# Ranking mutations in a minibinder against dihydroneopterin aldolase

A phenylalanine set in a loop is the most distinctive residue of this site on 7,8-dihydroneopterin aldolase from Verrucomicrobiota. Nearby, the target offers a strand edge, a few aliphatic side chains and a pair of glutamates on a short helix. Every structure and outcome here is computed, and nothing is measured.

Target sequence: MSDRIHIRGLRLVTRIGVPDEERVLPQSVSVDVSISLSRSFKGFDDRIEHTIDYFQVSQKLREVAARGERRLIETLAEDLAAVVVAFDGVCAVTLEVKKFILADCDHVSVEITRARERG

Starting binder, 92 residues: SAYARAKAKIVAGHKEVLRDFGLEVPQAEIEKQADDMVDAFLKLGDRQIASVMEATDKDGNTYSVIIVHELRRDGDDIAVLLLDAYNIPLNQ

The predicted pose of the binder on its target:
């Protein structure tokens, strides 16, 4: 069992969509991120350098989302997950990217889980 | 018209955000961004769209201002909701 940090409802501004006209203006998507840590909170000794800086994670995710264009939210999800698992102390990430494009439901989304690879 | 009412709400949201940030954008750009947003809704349907504008403060510093609105069909009208706004310095 690993301890987790959650970032819920993070708004990302990104040019995304299959039709060309959908990518002309940036859209807001929402992401929920669950970060699994490689070590327990018990060892942090109330020191910020021992935890994952969720502010820096959030800022990096915004930067990655703003860069370029993508057709699929699946592709965005992969790019975001790769960023999170690259932070020191992260063993896995689960994230869900939500797109608000259907009249009959709140959103459509994709959810992925990616672990830091082992040899 | 539904277009005109939606545009007016978006322009008002842009102006409120810019006033709160102490930043200025030319009126023509404020309106162009609002037109583009309503046009995107009419072509593509419900979505959350960002306006990205270059703005200046009284000292001449420049910023990228991001303002997110949600547009949704509401019967014969267009519901417009200001969801988020922030700015990023460009030359500081």
């Amino acid at each position: 069992m690993s301890d987790r940090i959650h970032i819920r409802g993070l708004r990302l501004v990104t040019r995304i969509g299959v039709p060309d006209e959908e990518r002309v203006l940036p859209q807001s998507v929402s992401v929920d991120v669950s970060i699994s840590l490689s070590r327990s909170f018990k060892g942090f000794d109330d020191r910020i350098e021992h935890t994952i800086d969720y502010f820096q994670v959030s800022q990096k995710l915004r930067e990655v989302a703003a860069r370029g264009e993508r057709r699929l939210i699946e592709t965005l999800a992969e790019d975001l997950a790769a960023v999170v698992v690259a932070f020191d102390g992260v063993c896995a990430v689960t994230l869900e990217v939500k797109k608000f494009i259907l009249a009959d439901c709140d959103h459509v989304s994709v959810e992925i889980t990616r672990a830091r690879e082992r040899g | 018209s539904a277009y005109a009412r939606a545009k007016a709400k978006i322009v008002a949201g842009h102006k409120e955000v810019l006033r709160d940030f102490g930043l200025e954008v030319p009126q023509a750009e404020i309106e162009k961004q609002a037109d583009d947003m309503v046009d995107a809704f009419l072509k593509l349907g419900d979505r959350q769209i960002a306006s990205v504008m270059e703005a200046t403060d009284k000292d001449g510093n420049t910023y990228s201002v991001i303002i997110v609105h949600e547009l949704r069909r509401d019967g014969d009208d267009i519901a417009v909701l200001l969801l988020d706004a922030y700015n990023i310095p460009l030359n500081q």

At the start, the binder's first strand pairs with the target through backbone hydrogen bonds, from Gln48 to target Ser28 and from Ala50 to target Pro26. Gln48 also rests against the phenylalanine, target Phe100. The binder's second helix places Asp36 on target Leu25 and Leu44 on target Glu21 and Glu22, while its loop residue Arg47 forms a salt bridge with Glu22. All mutations are in the binder, and each trial is made from and compared with the baseline, the best design so far.

Trial 1. Mutating aspartate 84 to glutamate and tyrosine 86 to glutamine, both in the third strand, puts the design behind in the prediction. The longer acid gains a salt bridge with target Arg11, while position 86 trades a faint contact with target Val13 for one with target Arg62. These contacts do not explain the setback, and the starting design remains the baseline.

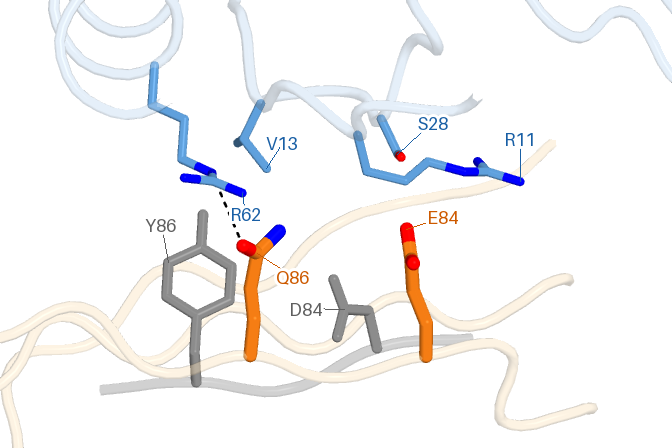
Aspartate 84 to glutamate and tyrosine 86 to glutamine, with old side chains in gray, new ones in orange, and target Arg11, Val13, Ser28 and Arg62 in blue. Each close-up shows one of several predicted models, with close polar atoms joined by dashes; the description keeps to bonds found in a majority of the models.

Trial 2. Aspartate 36 to methionine, in the second helix, comes out ahead in the prediction. Both side chains lie against target Leu25. A carboxylate gives up favorable contact with water when it sits beside a leucine, so the flexible, nonpolar methionine is probably the better chemical match. Met36 joins the baseline.

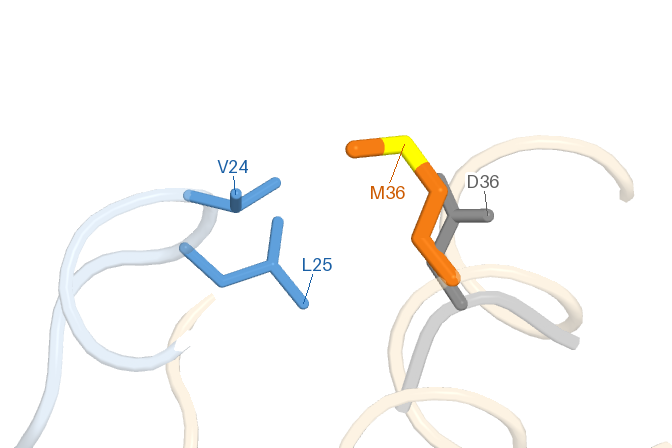
Aspartate 36 to methionine, with target Val24 and Leu25.

Trial 3. With leucine 44 to asparagine and alanine 50 to isoleucine, the design falls far behind. In the baseline, Leu44 leans on target Glu21 and Glu22, and Ala50 fits against target Val13 and Pro26. The variant cannot be placed reliably on the target, so its contacts are unknown. Isoleucine may crowd the paired strands, or asparagine may weaken the helix's packing. Neither is kept.

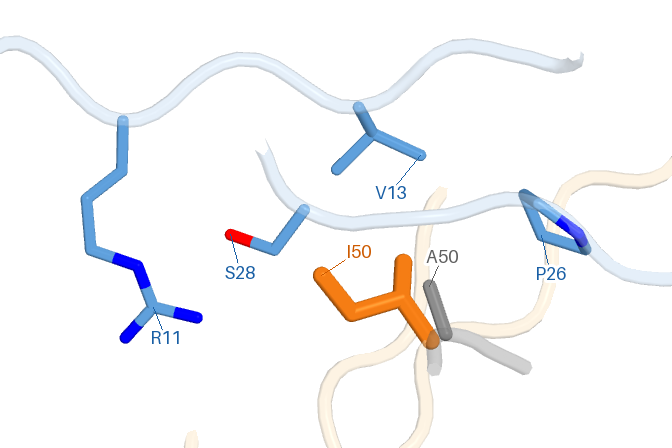
Alanine 50 to isoleucine, with target Arg11, Val13, Pro26 and Ser28.

Trial 4. Aspartate 46 to valine, in the loop, and leucine 81 to threonine, in the third strand, together come out far ahead. Asp46 only grazes target Phe100 and Ile101, whereas Val46 settles against target Glu22 and Gln27. Binder Arg47 leaves its salt bridge, lies against Phe100 and gains hydrogen bonds to the backbone of Phe100 and Ile101. Removing a negative charge near Glu22 plausibly allows this rearrangement. Position 81 has no lasting target contact, though an indirect effect is possible. Both mutations carry forward.

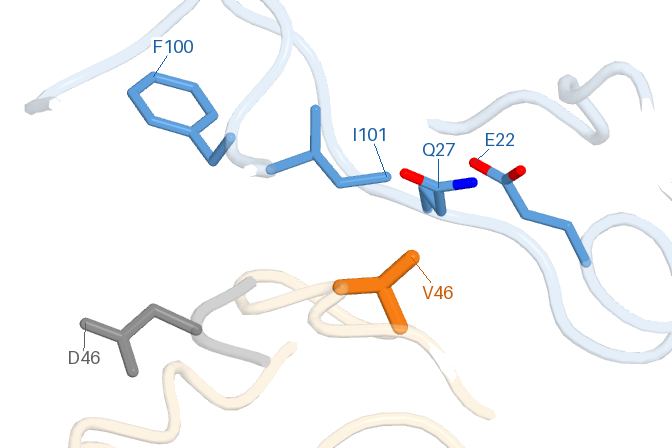
Aspartate 46 to valine, with the old binder laid onto the new pose beside target Glu22, Gln27, Phe100 and Ile101.

Trial 5. The prediction places methionine 37 to lysine plus arginine 47 to tryptophan behind the baseline. Position 37 stays at the fringe of target Leu25. Trp47 holds on to target Phe100 but lacks arginine's hydrogen bonds to the backbone of target Ile101, Leu102, Cys105 and Asp106. Its added packing seems a poor substitute, although the lysine may also contribute.

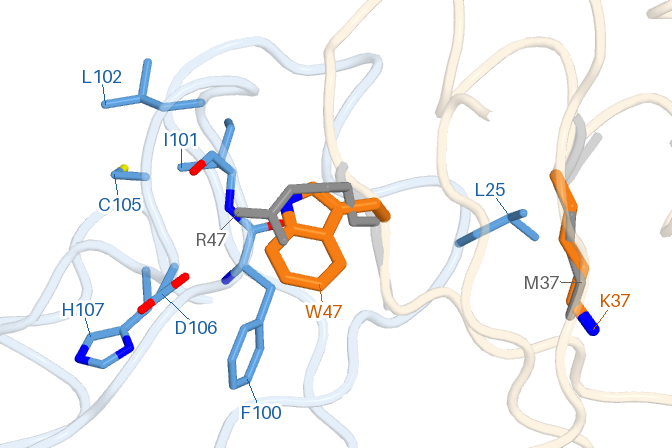
Arginine 47 to tryptophan and methionine 37 to lysine, with target Leu25, Phe100, Ile101 and Asp106.

Trial 6. Glycine 45 to glutamate, paired with isoleucine 49 to phenylalanine, comes out about level. In the binder's loop, Glu45 gains a backbone hydrogen bond with target Leu102, and on the first strand Phe49 takes over the contact with target Leu25. Binder Ala50 loses its packing against target Pro26, so gains and losses may cancel. The baseline stays.

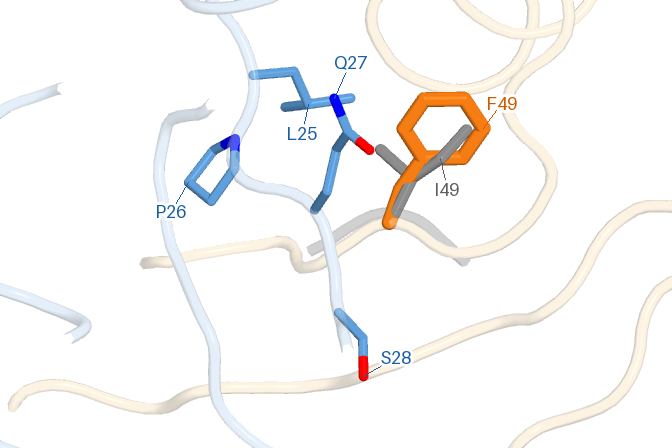
Isoleucine 49 to phenylalanine, with target Leu25, Pro26, Gln27 and Ser28.

Trial 7. Changing arginine 47 to valine on its own leaves the design behind in the prediction. Valine preserves the packing and the backbone hydrogen bond with target Phe100, but its short hydrocarbon side chain cannot bond to the backbone farther along that target loop. This single mutation suggests that arginine's reach and hydrogen bond donors matter here, and Arg47 is retained.

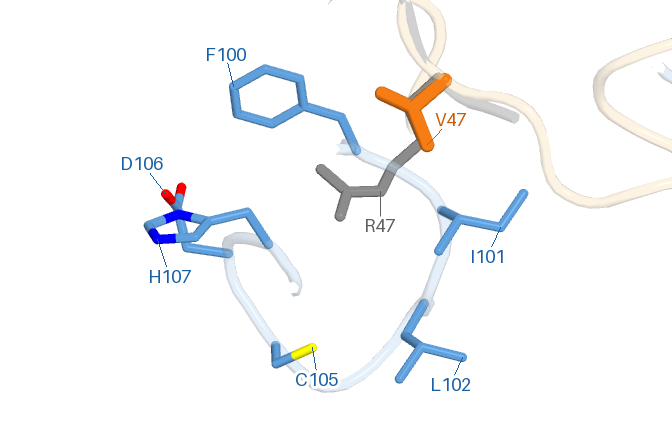
Arginine 47 to valine, with target Phe100, Ile101, Leu102, Cys105 and Asp106.

Trial 8. Isoleucine 66 to threonine, in the second strand, leaves the prediction essentially unchanged. Either residue sits against target Val13. Threonine is branched like isoleucine and still offers a methyl group, which may be all this contact needs. The baseline keeps Ile66.

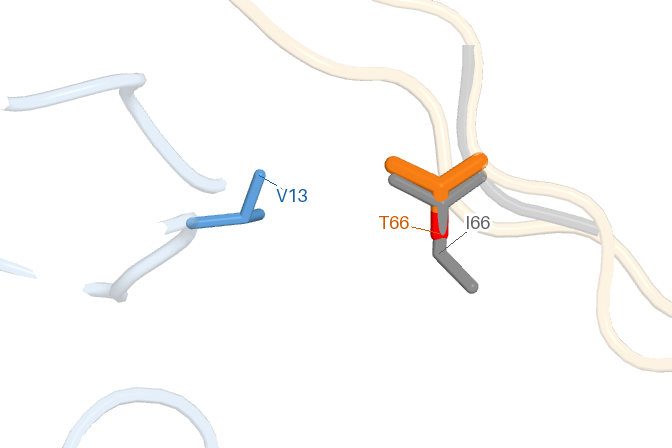
Isoleucine 66 to threonine, with target Val13.

Trial 9. A variant with isoleucine 49 to valine and valine 68 to isoleucine roughly ties with the baseline. The smaller Val49 still reaches target Leu25, and the larger Ile68 firms up light contacts with target Val13 and Ser28. However, binder Ile66 loses Val13 and binder Asp84 loses target Arg11. Packing appears to be mostly redistributed, and neither mutation is adopted.

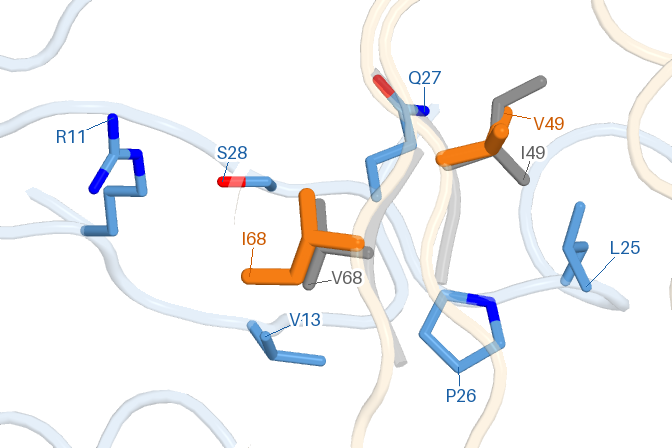
Isoleucine 49 to valine and valine 68 to isoleucine, with target Val13, Leu25 and Ser28.

Trial 10. Alanine 28 to glutamate and tyrosine 86 to glutamine come out about even with the baseline. Binder position 28, in the second helix, makes no consistent target contact in either form, and Gln86 gives up only a marginal touch on target Val13. Little changes at the interface, and the baseline stands.

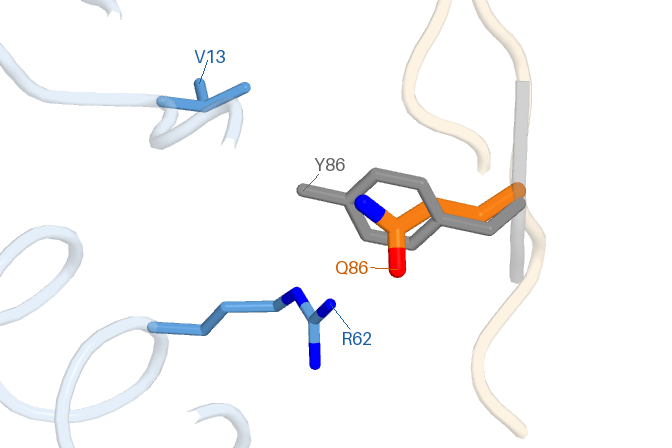
Tyrosine 86 to glutamine, with target Val13 and Arg62.

Trial 11. Combining glycine 45 to lysine with tyrosine 86 to tryptophan puts the design behind. Lys45 adds a backbone hydrogen bond with target Leu102, and Trp86 makes fuller contact with target Val13 than tyrosine does. The contacts give no reason for the drop, a reminder that a busier interface need not rank higher. Both mutations are discarded.

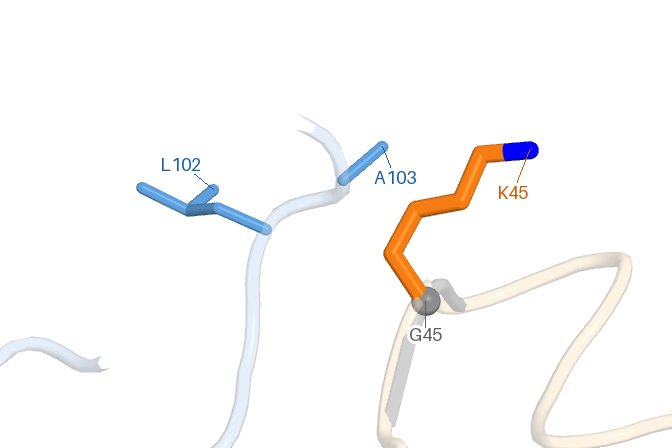
Glycine 45 to lysine, with target Leu102 and Ala103.

Trial 12. After glutamine 33 to phenylalanine and leucine 83 to methionine, the prediction is much the same. Both positions start at the rim of the interface. Phe33 now lies on target Leu25, and the backbone of Met83 hydrogen bonds to target Arg11. Lost packing, of binder Ala50 on target Val13 and binder Asp84 on Arg11, may offset these gains. The baseline is unchanged.

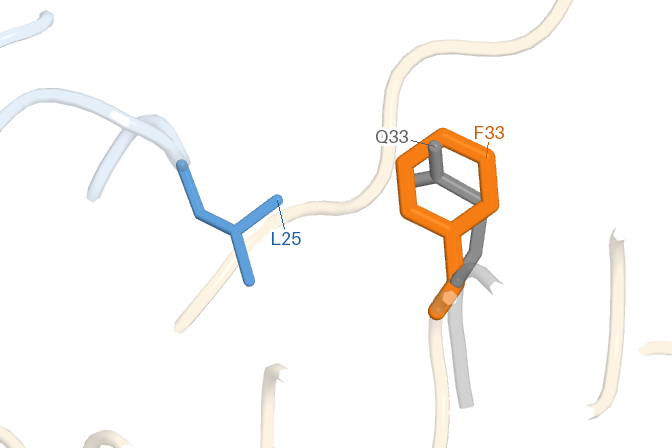
Glutamine 33 to phenylalanine, with target Leu25.

Trial 13. Leucine 44 to lysine, together with tyrosine 86 to phenylalanine, comes out behind. Lysine might seem suited to target Glu21 and Glu22, yet it forms no salt bridge and keeps only the contact with Glu21. Phe86 moves onto target Val13 as binder Ala50 loses it. Nonpolar packing may matter more than charge at position 44, but the pair cannot be separated, and neither is kept.

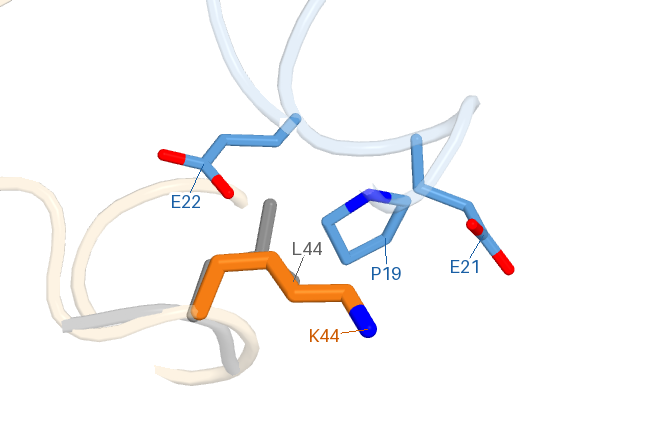
Leucine 44 to lysine, with target Pro19, Glu21 and Glu22.

Trial 14. With arginine 47 to isoleucine and glutamine 48 to leucine, the design lands behind the baseline. Leu48 reproduces glutamine's contacts with target Ser28 and Phe100. Ile47, like valine before it, stays on Phe100 but loses the side-chain hydrogen bonds to the target's loop backbone. Given trial 7, that loss is the likelier cause.

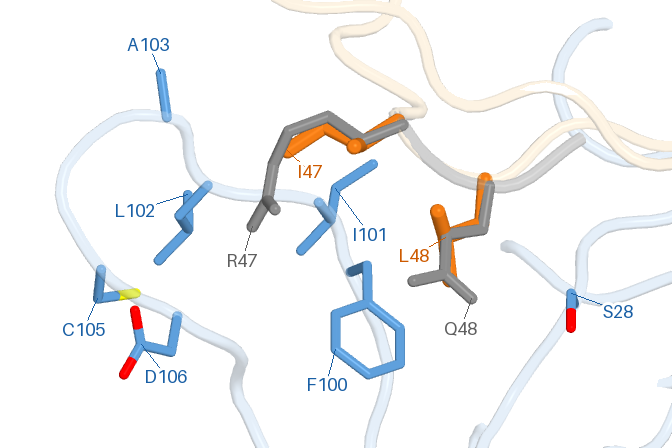
Arginine 47 to isoleucine and glutamine 48 to leucine, with target Ser28, Phe100, Leu102 and Asp106.

Trial 15. Leucine 44 to phenylalanine and isoleucine 49 to tyrosine move the design ahead in the prediction. Phe44 keeps target Glu21 and Glu22 and extends to target Pro19, while Tyr49 spans target Leu25 and, newly, Gln27. Binder Lys43 gains a salt bridge with Glu21, and binder Met37 closes on Leu25, though some contacts go, including the bond from binder Arg47 to target Ile101. The broad rings plausibly cover this surface more fully. Neither can be credited alone, and both enter the baseline.

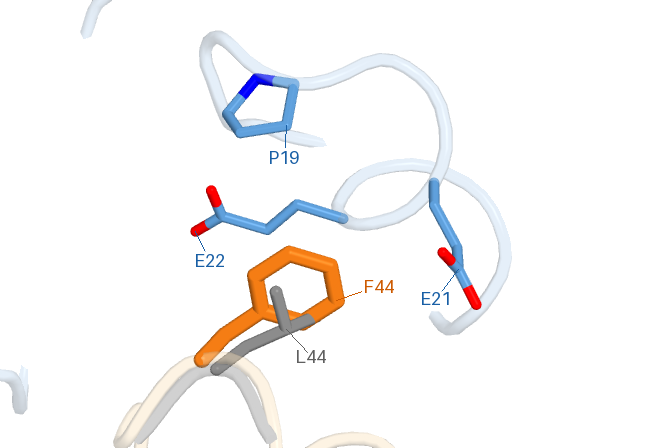
Leucine 44 to phenylalanine, with target Pro19, Glu21 and Glu22.

Trial 16. Mutating methionine 36 to valine and phenylalanine 44 to arginine sends the design far behind. Val36 still meets target Leu25. Arg44 retains target Glu22 but loses target Pro19 and Glu21, and the salt bridge from binder Lys43 disappears too. Losing the ring probably accounts for much of the fall, although the shorter valine may share in it. The baseline holds.

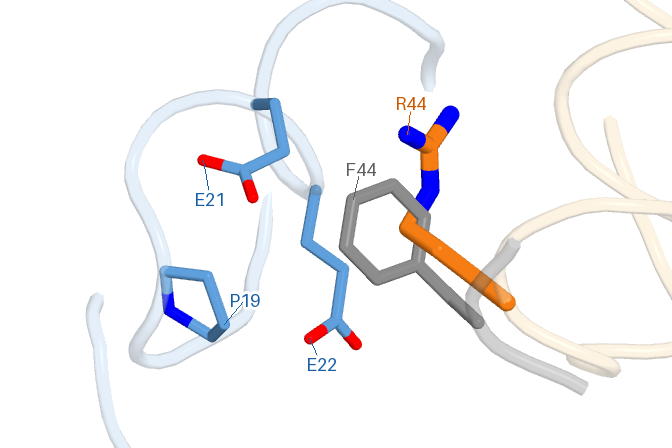
Phenylalanine 44 to arginine, with target Pro19, Glu21 and Glu22.

Trial 17. Glutamine 48 to histidine and valine 52 to methionine, both in the first strand, finish about level with the baseline. His48 keeps the contacts with target Ser28 and Phe100, including a backbone bond that needs no particular side chain. Met52 sits more closely on target Pro26 than valine does, without evident benefit. Neither carries forward.

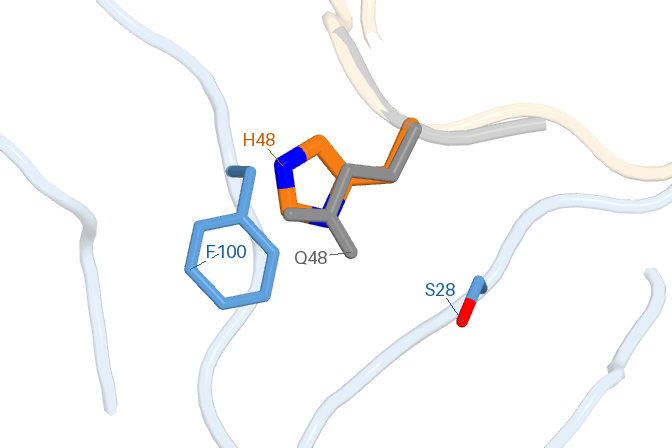
Glutamine 48 to histidine, with target Ser28 and Phe100.

Trial 18. The variant carrying methionine 37 to glutamate and valine 46 to histidine comes out behind. Where Val46 rests on target Gln27 and Ile101, His46 hydrogen bonds to Gln27 and the backbone of target Phe100, and touches target Lys99. Glu37 sets a charge against target Leu25, and binder Asp84 loses the salt bridge it has with target Arg11 in the baseline. Those costs may outweigh the new bonds, and both mutations are dropped.

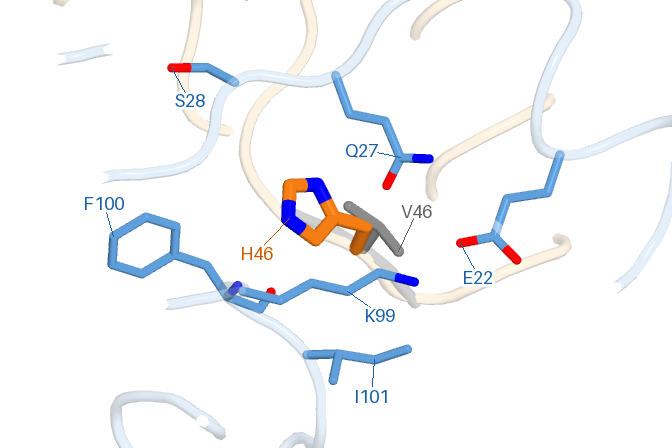
Valine 46 to histidine, with target Gln27, Lys99, Phe100 and Ile101.

The best design overall is that of trial 15, which comes out far ahead of the start and has a confidently predicted interface. It carries aspartate 36 to methionine, leucine 44 to phenylalanine, aspartate 46 to valine, isoleucine 49 to tyrosine and leucine 81 to threonine.

Final sequence: SAYARAKAKIVAGHKEVLRDFGLEVPQAEIEKQADMMVDAFLKFGVRQYASVMEATDKDGNTYSVIIVHELRRDGDDIAVTLLDAYNIPLNQ

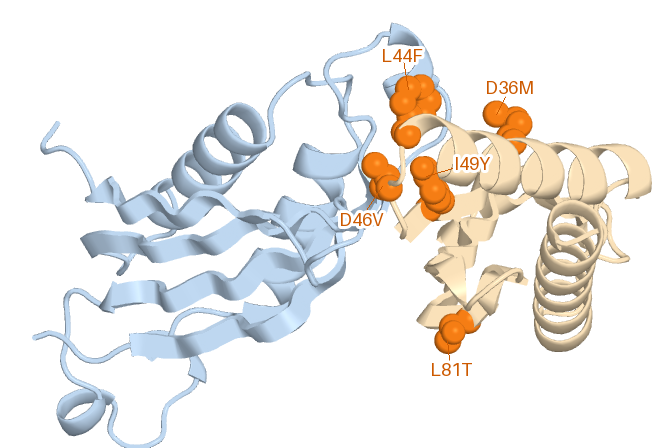
The whole final complex, with the target in pale blue, the binder in pale orange and side chains that differ from the start as orange spheres.

Against this target, the predictions favor a binder strand whose backbone pairs with target Ser28 and Pro26 through positions 48 and 50, preceded by an arginine at 47 that reaches the backbone of the target's Phe100 loop. Around that core, they favor methionine at 36 against target Leu25. On the evidence of paired mutations, they also favor valine at 46, phenylalanine at 44 across target Pro19, Glu21 and Glu22, and tyrosine at 49 over target Leu25 and Gln27. Binder Met37 adds nonpolar packing, while Lys43 and Asp84 supply salt bridges to target Glu21 and Arg11.

The predictions argue most directly against a hydrophobic replacement for binder Arg47 and against aspartate beside target Leu25. With less certainty, since other mutations accompany them, they disfavor polar or positively charged residues at binder position 44, charges at 37 and extra bulk at 50. Added contacts at the rim, at binder positions 33, 45, 52 and 86, bring no predicted gain in the combinations tried.